# Mutations in a minibinder modelled against N-glycosidase YbiA

The surface of N-glycosidase YbiA covered in this study comprised a short β-strand, the loops following it and parts of several neighbouring helices. It presented aliphatic and aromatic side chains interspersed with charged ones, many of them acidic.

Target sequence: MGHQSKQHQVTKSCFSQWYPAPFIVDNNRFASAEHFMMAEKARLFDDNETLQKIIHAPNPGAAKAFGREVRGFKQDIWDANRFNIVVKANLAKFSQNEALKQFLLATNERVLVEASPVDKIWGIGLAEDAENIENPLTWKGLNLLGFALMEVRAQLAN

The binder was a 94-residue miniprotein with a lysine-rich N-terminus and a long C-terminal run of aspartates.

Starting binder sequence: KKKKKKWLLIDQSKYKEYNSIILLQLLMFKQLQPYLAELAQTKDKKIKKQLKSKMKKIKKRYKKAIKKAMGPEAVVSDDDDDDDDDDDDDDDDD

Computed backbone of the complex, before any changes:
Amino acid sequence: MGHQSKQHQVTKSCFSQWYPAPFIVDNNRFASAEHFMMAEKARLFDDNETLQKIIHAPNPGAAKAFGREVRGFKQDIWDANRFNIVVKANLAKFSQNEALKQFLLATNERVLVEASPVDKIWGIGLAEDAENIENPLTWKGLNLLGFALMEVRAQLAN
Amino acid sequence: KKKKKKWLLIDQSKYKEYNSIILLQLLMFKQLQPYLAELAQTKDKKIKKQLKSKMKKIKKRYKKAIKKAMGPEAVVSDDDDDDDDDDDDDDDDD
Repeated sequence: MGHQSKQHQVTKSCFSQWYPAPFIVDNNRFASAEHFMMAEKARLFDDNETLQKIIHAPNPGAAKAFGREVRGFKQDIWDANRFNIVVKANLAKFSQNEALKQFLLATNERVLVEASPVDKIWGIGLAEDAENIENPLTWKGLNLLGFALMEVRAQLAN
Repeated sequence: KKKKKKWLLIDQSKYKEYNSIILLQLLMFKQLQPYLAELAQTKDKKIKKQLKSKMKKIKKRYKKAIKKAMGPEAVVSDDDDDDDDDDDDDDDDD
């Protein structure tokens, strides 16, 4: 075990799709889950030019910005695929990074919730200090990222 | 103003009734996935309408089950069954 691991303790921040966690899918290397998700958006719409920009993006913010430039984008198609895409991204991310895998498994059966006051798709649309936040009926968002991580956790536990 | 994402880990032993609600939300999403995928590939307007109708029934069934799981008296938010308008266009959080 390297001495450097003591200064890079894994925390819940590793659940962020922007967390730097390289992984390989189909012989392509992705620097983060965001890179993969945006690359899959570009592939879904057959925009190979934007796909290459995303794969080589220097950071997840640039990858997201290129993802907004995907040509031929249709919301209903993206909506139909985004959950499976984020599951695939995080399955590769957490299976190929052992420290992250162990952190995710250590959450056992707890419900993973992305508290974000503005994100109503991947998070719950509430800040972490919102009243009664543990009651999912108060959520204003779908928590798709939390549910995707729970799916990944279940698959990796087997 | 920094609106950072925060992660909460909810201990199921303290909120047993919420486990059922969260499971129902996940199951609903999993049941919708095949229809969403087929809807995205289908060009026939009749088939699209049939798929949307099936998805609406699934959403309604789970909304009802979630309200029942909430306890003695579900909130009265009955008239808006899910507006048919899939207005998911302006979310770009991916």

All structures and effects described here came from structure prediction rather than measurement, and may not correspond to real binding. Each candidate was built from the best design so far, termed the reference, and compared with it. The first reference was the starting binder, which could not be placed on the target with confidence.

## The binder's tail and N-terminal loops

The first candidate carried D89N+D93E in the tail and was predicted to be neutral. One mutation removed a negative charge and the other lengthened an acidic side chain, but the binder's position remained uncertain. Neither was retained.

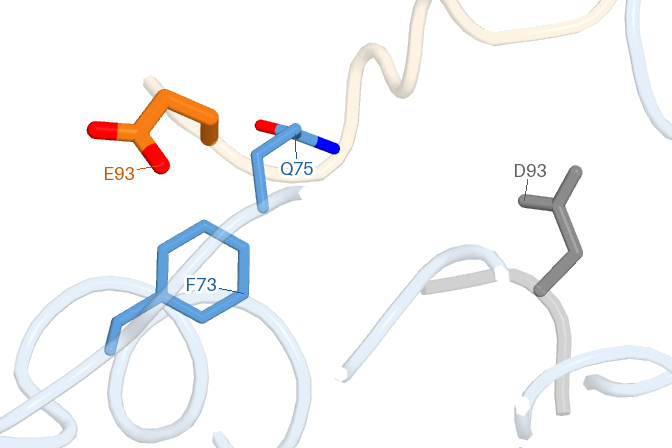
D93E near target Phe73 and Gln75, with the earlier binder overlaid on the new pose; in all close-ups the old side chain is gray, the new one orange and target residues blue. The close-ups each come from a single predicted structure, whose polar contacts are dashed; the text follows the consensus of the predictions, so the two can differ.

D91N+D94N likewise made no appreciable difference to the prediction. Replacing two carboxylates with amides left the tail strongly acidic and produced no reliable binding mode, so the starting binder remained the reference.

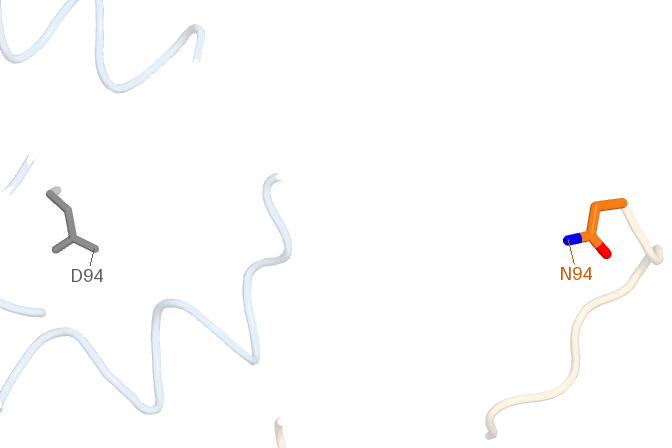
D94N from D91N+D94N, with the earlier binder overlaid on the new pose and no target residue near enough to show.

For D89N+D94N, the predicted effect was again neutral. This pairing removed the same amount of charge, and the complex stayed unresolved. It was not kept.

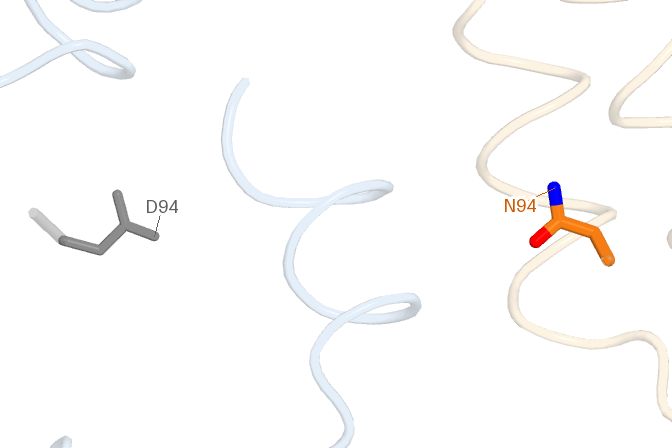
D94N from D89N+D94N, with the earlier binder overlaid on the new pose and no target residue within drawing range.

K3I, at the opposite end of the binder, was predicted to be inconsequential. A branched hydrophobic side chain replaced a flexible cationic one without settling the binder on the target, and Lys3 stayed.

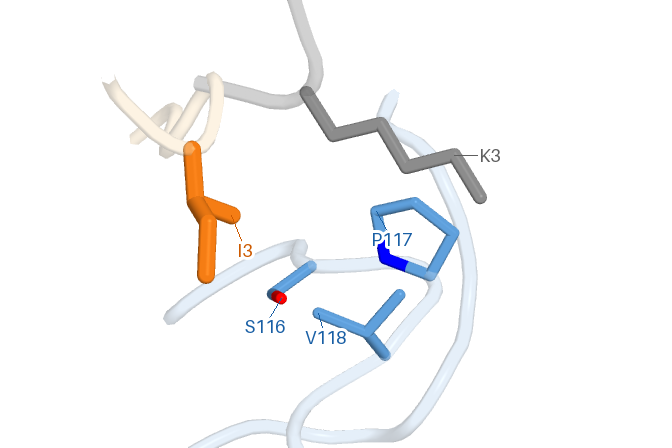
K3I beside target Ser116, Pro117 and Val118.

The candidate with Q12R was predicted to perform about as well as the reference. Arginine added a positive charge to a binder loop, but no contacts could be assigned with confidence before or after. Gln12 was kept.

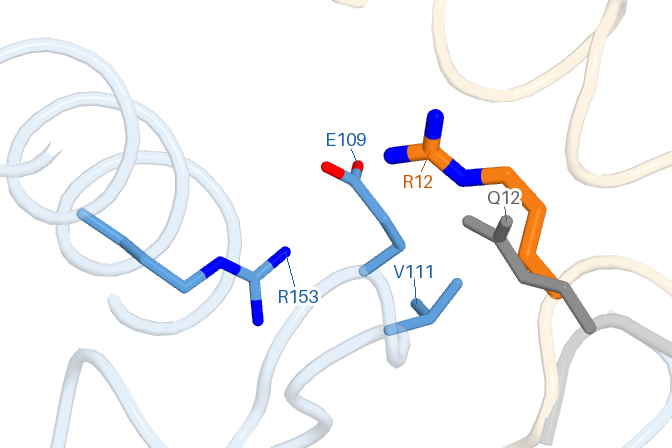
Q12R with target Glu109, Val111 and Arg153.

D94Q, at the binder's C-terminus, also had a neutral predicted effect and was set aside. Removing this side-chain charge left the placement as uncertain as before. Without a dependable pose, such results said little about what these positions might prefer in a formed complex.

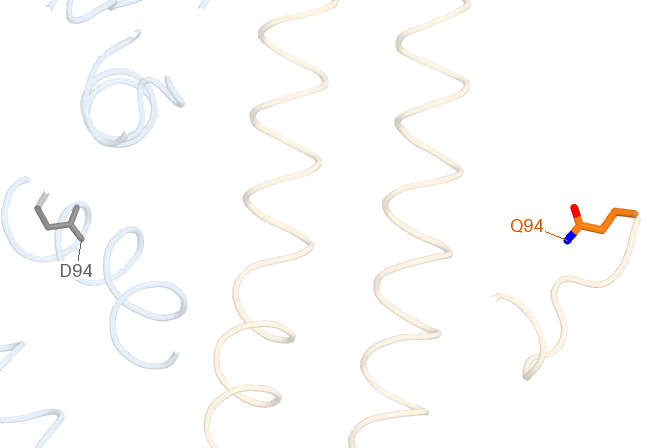
D94Q, with the earlier binder overlaid on the new pose and no target residue close enough to appear.

## The binder's strand and the start of its helix

W7M+L26F was predicted to be strongly advantageous and became the reference. The binder now adopted a defined pose. Met7, in its strand, made a backbone hydrogen bond to target Lys12 and lay against Phe15, Leu112, Val113, Glu114 and Leu145. Phe26, in its first helix, met target Phe83 and Phe147.

Both side chains suited their surroundings: flexible methionine can adapt to a largely hydrophobic site, and phenylalanine offers neighbouring rings a broader face than leucine does. This candidate alone could not apportion the gain between them.

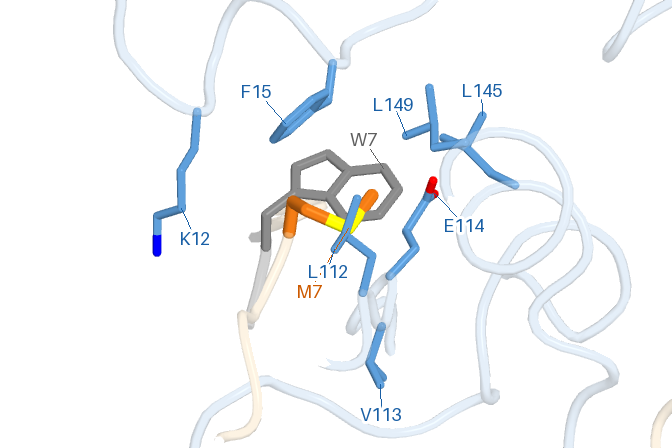
W7M among target Lys12, Phe15, Leu112, Val113, Glu114, Leu145 and Leu149.

The prediction for N19Y was advantageous, and the mutation was carried forward. Binder Asn19 had only grazed target Val111, whereas Tyr19 rested against Val111, Pro136 and Trp139 and hydrogen-bonded to the backbone of Glu134. Tyrosine probably suited this site because its ring could cover nonpolar surface while its hydroxyl reached a polar partner.

The surrounding contacts also shifted. Binder Tyr15 gained target Asn135 and Pro136, and Met7 reached Leu149, while binder Tyr18, Ile21 and Ile22 lost Glu134, Pro136 and Val111, respectively.

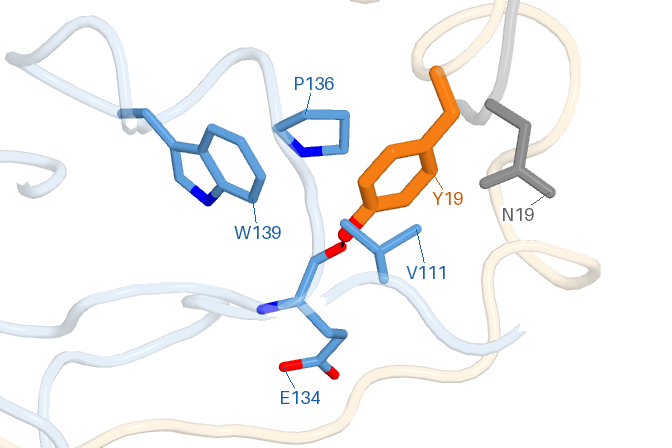
N19Y with target Val111, Glu134, Pro136 and Trp139.

K6Q was predicted to be tolerated, with no net gain, and Lys6 was retained. Glutamine preserved the main-chain hydrogen bond to target Ala115 and still lay against Glu128, but it lost the salt bridge that lysine had made with that glutamate. The ion pair therefore appeared dispensable, while the backbone pairing was available to either residue.

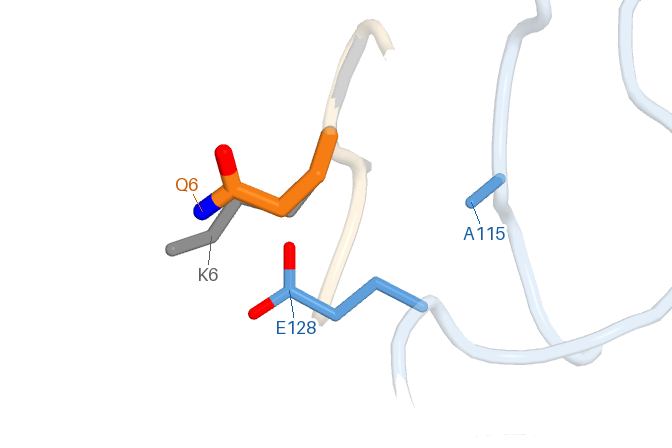
K6Q beside target Ala115 and Glu128.

Y15F proved damaging in the prediction and was discarded. Binder Tyr15 had lain along target Glu134, Asn135 and Pro136. Phenylalanine kept Glu134 but exchanged the other partners for Val111 and Trp139. Binder Met7, Leu8 and Ile10 lost contact with Leu149, Ile133 and Glu134, respectively, while Asp11 gained Arg110, Ile21 gained Pro136 and Met70 gained Leu137.

Without its hydroxyl, the ring may have favored a more hydrophobic position and disturbed the nearby strand. No hydrogen bond had been identified for Tyr15, however, so the hydroxyl's role remained an inference.

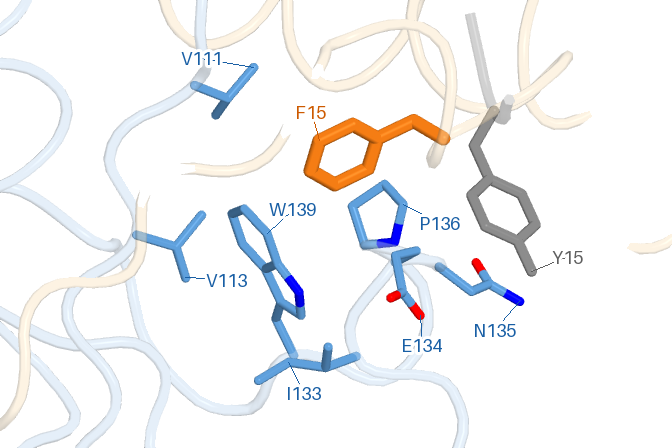
Y15F with target Val111, Val113, Ile133, Glu134, Asn135, Pro136 and Trp139.

## Along the helix face and around the strand

F26V+F29L was predicted to be severely damaging and was not adopted. In the reference, binder Phe26 touched target Phe83, Leu144 and Phe147, and Phe29, one helical turn away, shared Phe83 and Leu144. Val26 reached only Phe83, and Leu29 had no persistent partner. Binder Met7 also lost Leu149 and Tyr18 lost Asn135.

Binder Lys5 gained a salt bridge to target Glu114 and a contact with Asp119, but these did not compensate. The smaller side chains probably left the hydrophobic patch poorly covered, although their separate costs could not be determined.

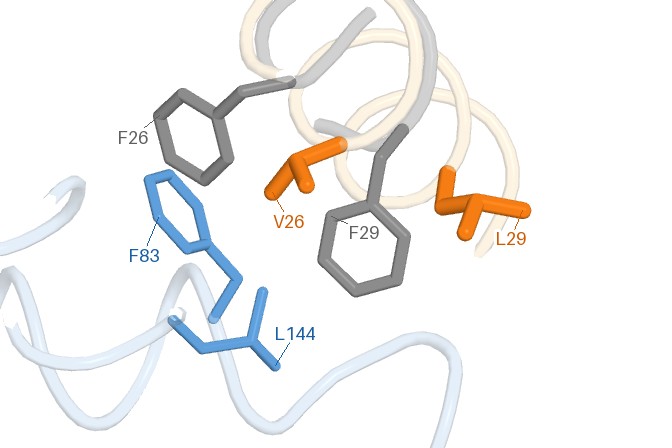
F26V+F29L opposite target Phe83 and Leu144, with the earlier binder overlaid on the new pose.

With M7F+A37L, the predicted effect was damaging, and the reference stood. Binder Phe7 kept the backbone hydrogen bond to target Lys12 and the contacts with Phe15, Glu114 and Leu145. It gained packing against Lys12 and Ser16 but gave up Leu112, Val113 and Leu149. On the helix, Ala37 had skimmed target Ala80 and Asn81, whereas Leu37 sat against Ala80. Binder Leu8 also gained Val113.

Phenylalanine may have fitted the site less well than methionine, or the extra bulk at position 37 may have hindered the helix. The paired mutations did not distinguish these possibilities.

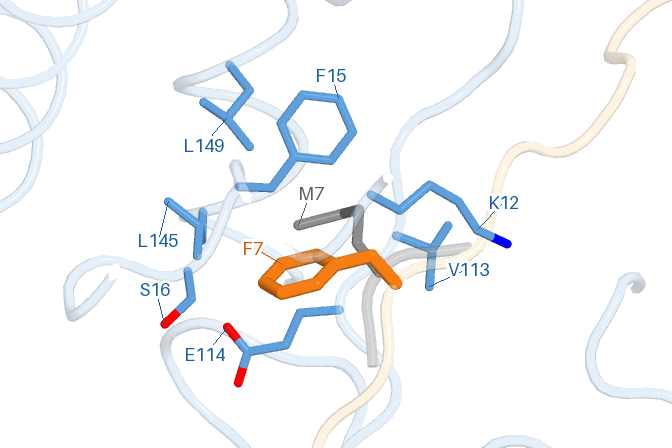
M7F among target Lys12, Phe15, Ser16, Val113, Glu114, Leu145 and Leu149.

D11E+F26L was predicted to be highly damaging and was dropped. The binder could no longer be positioned reliably. Its Asp11 had only brushed target Arg110, and glutamate preserved the charge, whereas Phe26 had been engaged with Phe83, Leu144 and Phe147. Loss of the ring was thus the likelier cause, consistent with the unresolved poses of the earlier Leu26 designs, although a contribution from D11E could not be excluded.

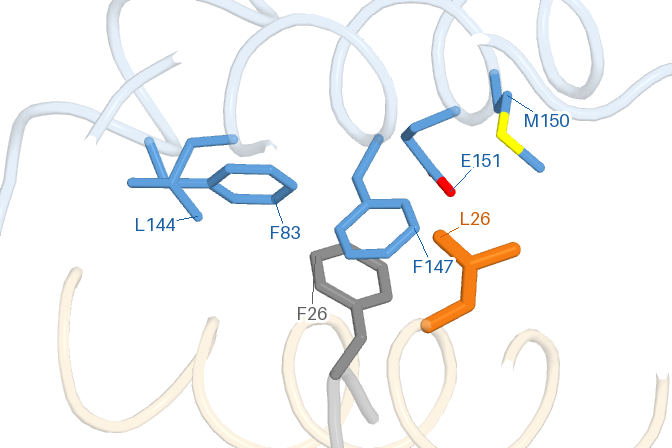
F26L with target Phe83, Leu144, Phe147, Met150 and Glu151.

On its own, M7W was predicted to be tolerated but offered no advantage, so Met7 stayed. Tryptophan preserved methionine's backbone hydrogen bond and all its packing partners, and added packing against target Lys12 and Gly146. Binder Lys5 formed a salt bridge with Glu114.

The site could therefore accommodate a large ring, and size alone could not explain the result with Phe7. Since this mutation restored the starting residue without penalty, it also suggested that L26F had supplied most of the benefit of W7M+L26F.

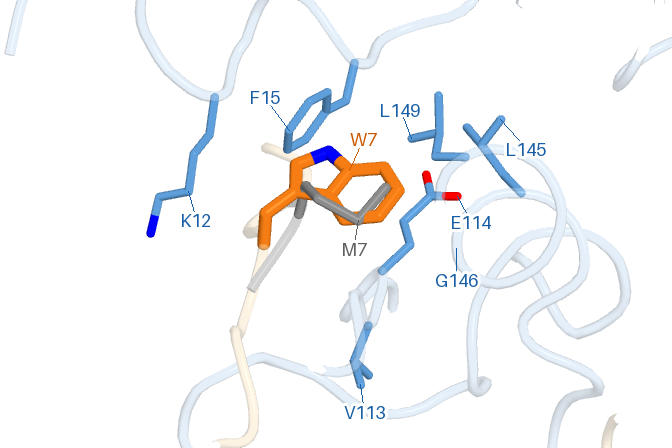
M7W among target Lys12, Phe15, Val113, Glu114, Leu145, Gly146 and Leu149.

The combination D11P+A37F had a strongly damaging predicted effect and was not retained. Like the residues they replaced, binder Pro11 made only marginal contact with target Arg110, and Phe37 with Ala80 and Asn81. Elsewhere, binder Met7 lost Leu149, Gln12 lost Val111 and Tyr15 exchanged Asn135 for Val111, while Lys5 gained Ser116 and Asp119.

The contacts at the mutated positions did not explain so large a decline. Proline may have constrained the loop leaving the binder's strand, or phenylalanine may have been awkward to accommodate on the helix.

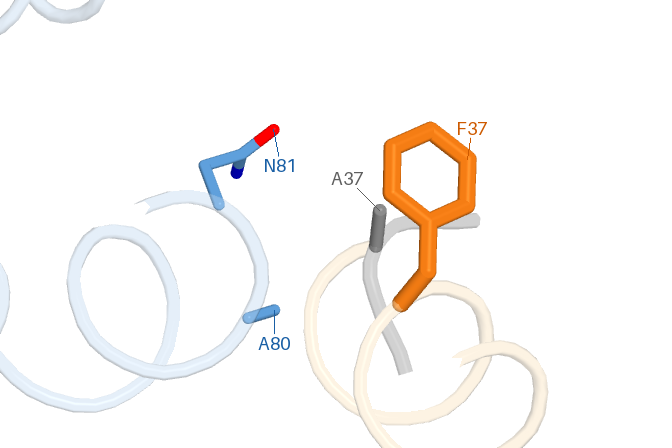
A37F beside target Ala80 and Asn81.

L36K+D79H was predicted to be advantageous and became the reference. Binder Lys36, like the leucine before it, only grazed target Ala80, and neither aspartate nor histidine at binder position 79 had a lasting target contact. Binder Lys5 gained a salt bridge to Glu114, while Met7 lost Leu149.

These contacts did not account well for the gain, since the same salt bridge had appeared in candidates that brought no improvement. Both mutations shifted the binder's charge in the positive direction, which may have suited the acidic target surface, but neither was tested alone.

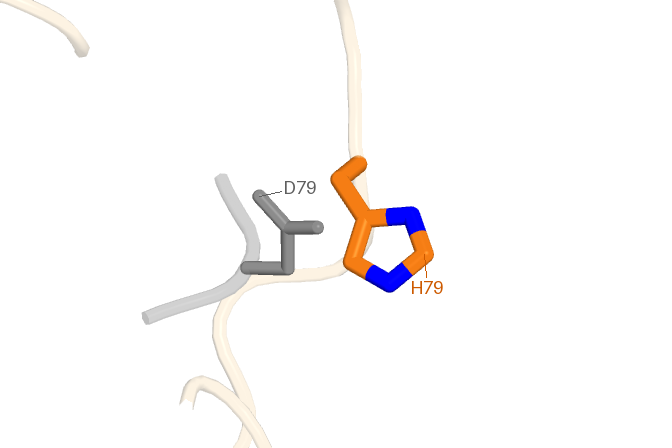
D79H, with the earlier binder overlaid on the new pose and no target residue near enough to display.

## The assembled interface

The best design overall carried W7M+N19Y+L26F+L36K+D79H. Its predicted interface was confident and far better than that of the starting binder.

Final binder sequence: KKKKKKMLLIDQSKYKEYYSIILLQFLMFKQLQPYKAELAQTKDKKIKKQLKSKMKKIKKRYKKAIKKAMGPEAVVSDHDDDDDDDDDDDDDDD

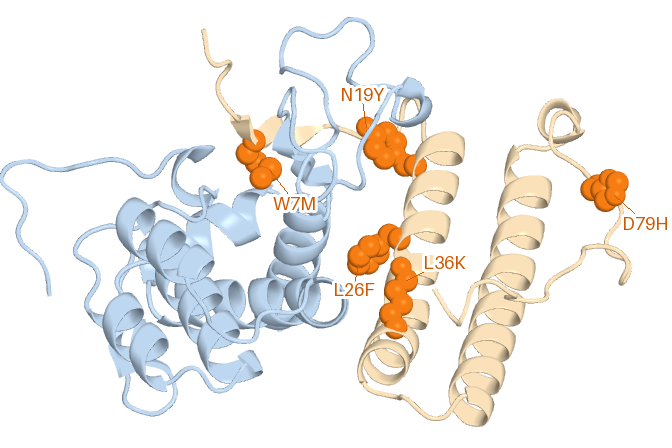
The final complex, with the target in pale blue, the binder in pale orange and side chains differing from the start as orange spheres.

The predictions favored a binder that paired a strand with the target's own and laid a helix across the adjacent hydrophobic surface. Binder Lys6, Leu8 and Ile10 made main-chain hydrogen bonds to target Ala115, Val113 and Val111, respectively. Position 7 accepted methionine or tryptophan against target Phe15, Leu112 and Leu145. Binder Lys5 formed salt bridges with Glu114 and Asp119, Lys6 with Glu128 and Lys30 with Glu151, although the charge at position 6 appeared optional.

The modelled preferences were clearest for aromatic side chains. They favored phenylalanine at binder position 26, accompanied by Phe29, over the patch formed by target Phe83, Leu144 and Phe147. They favored tyrosine at position 19, covering Val111, Pro136 and Trp139 while bonding to the Glu134 backbone, and tyrosine over phenylalanine at position 15. Lys36 and His79 were favored as a pair, for uncertain reasons.

The predictions argued against shrinking the rings at binder positions 26 and 29 or removing the Tyr15 hydroxyl. Phenylalanine at 7, substitutions at 11 and larger residues at 37 also warranted caution, although each had been examined only alongside another mutation.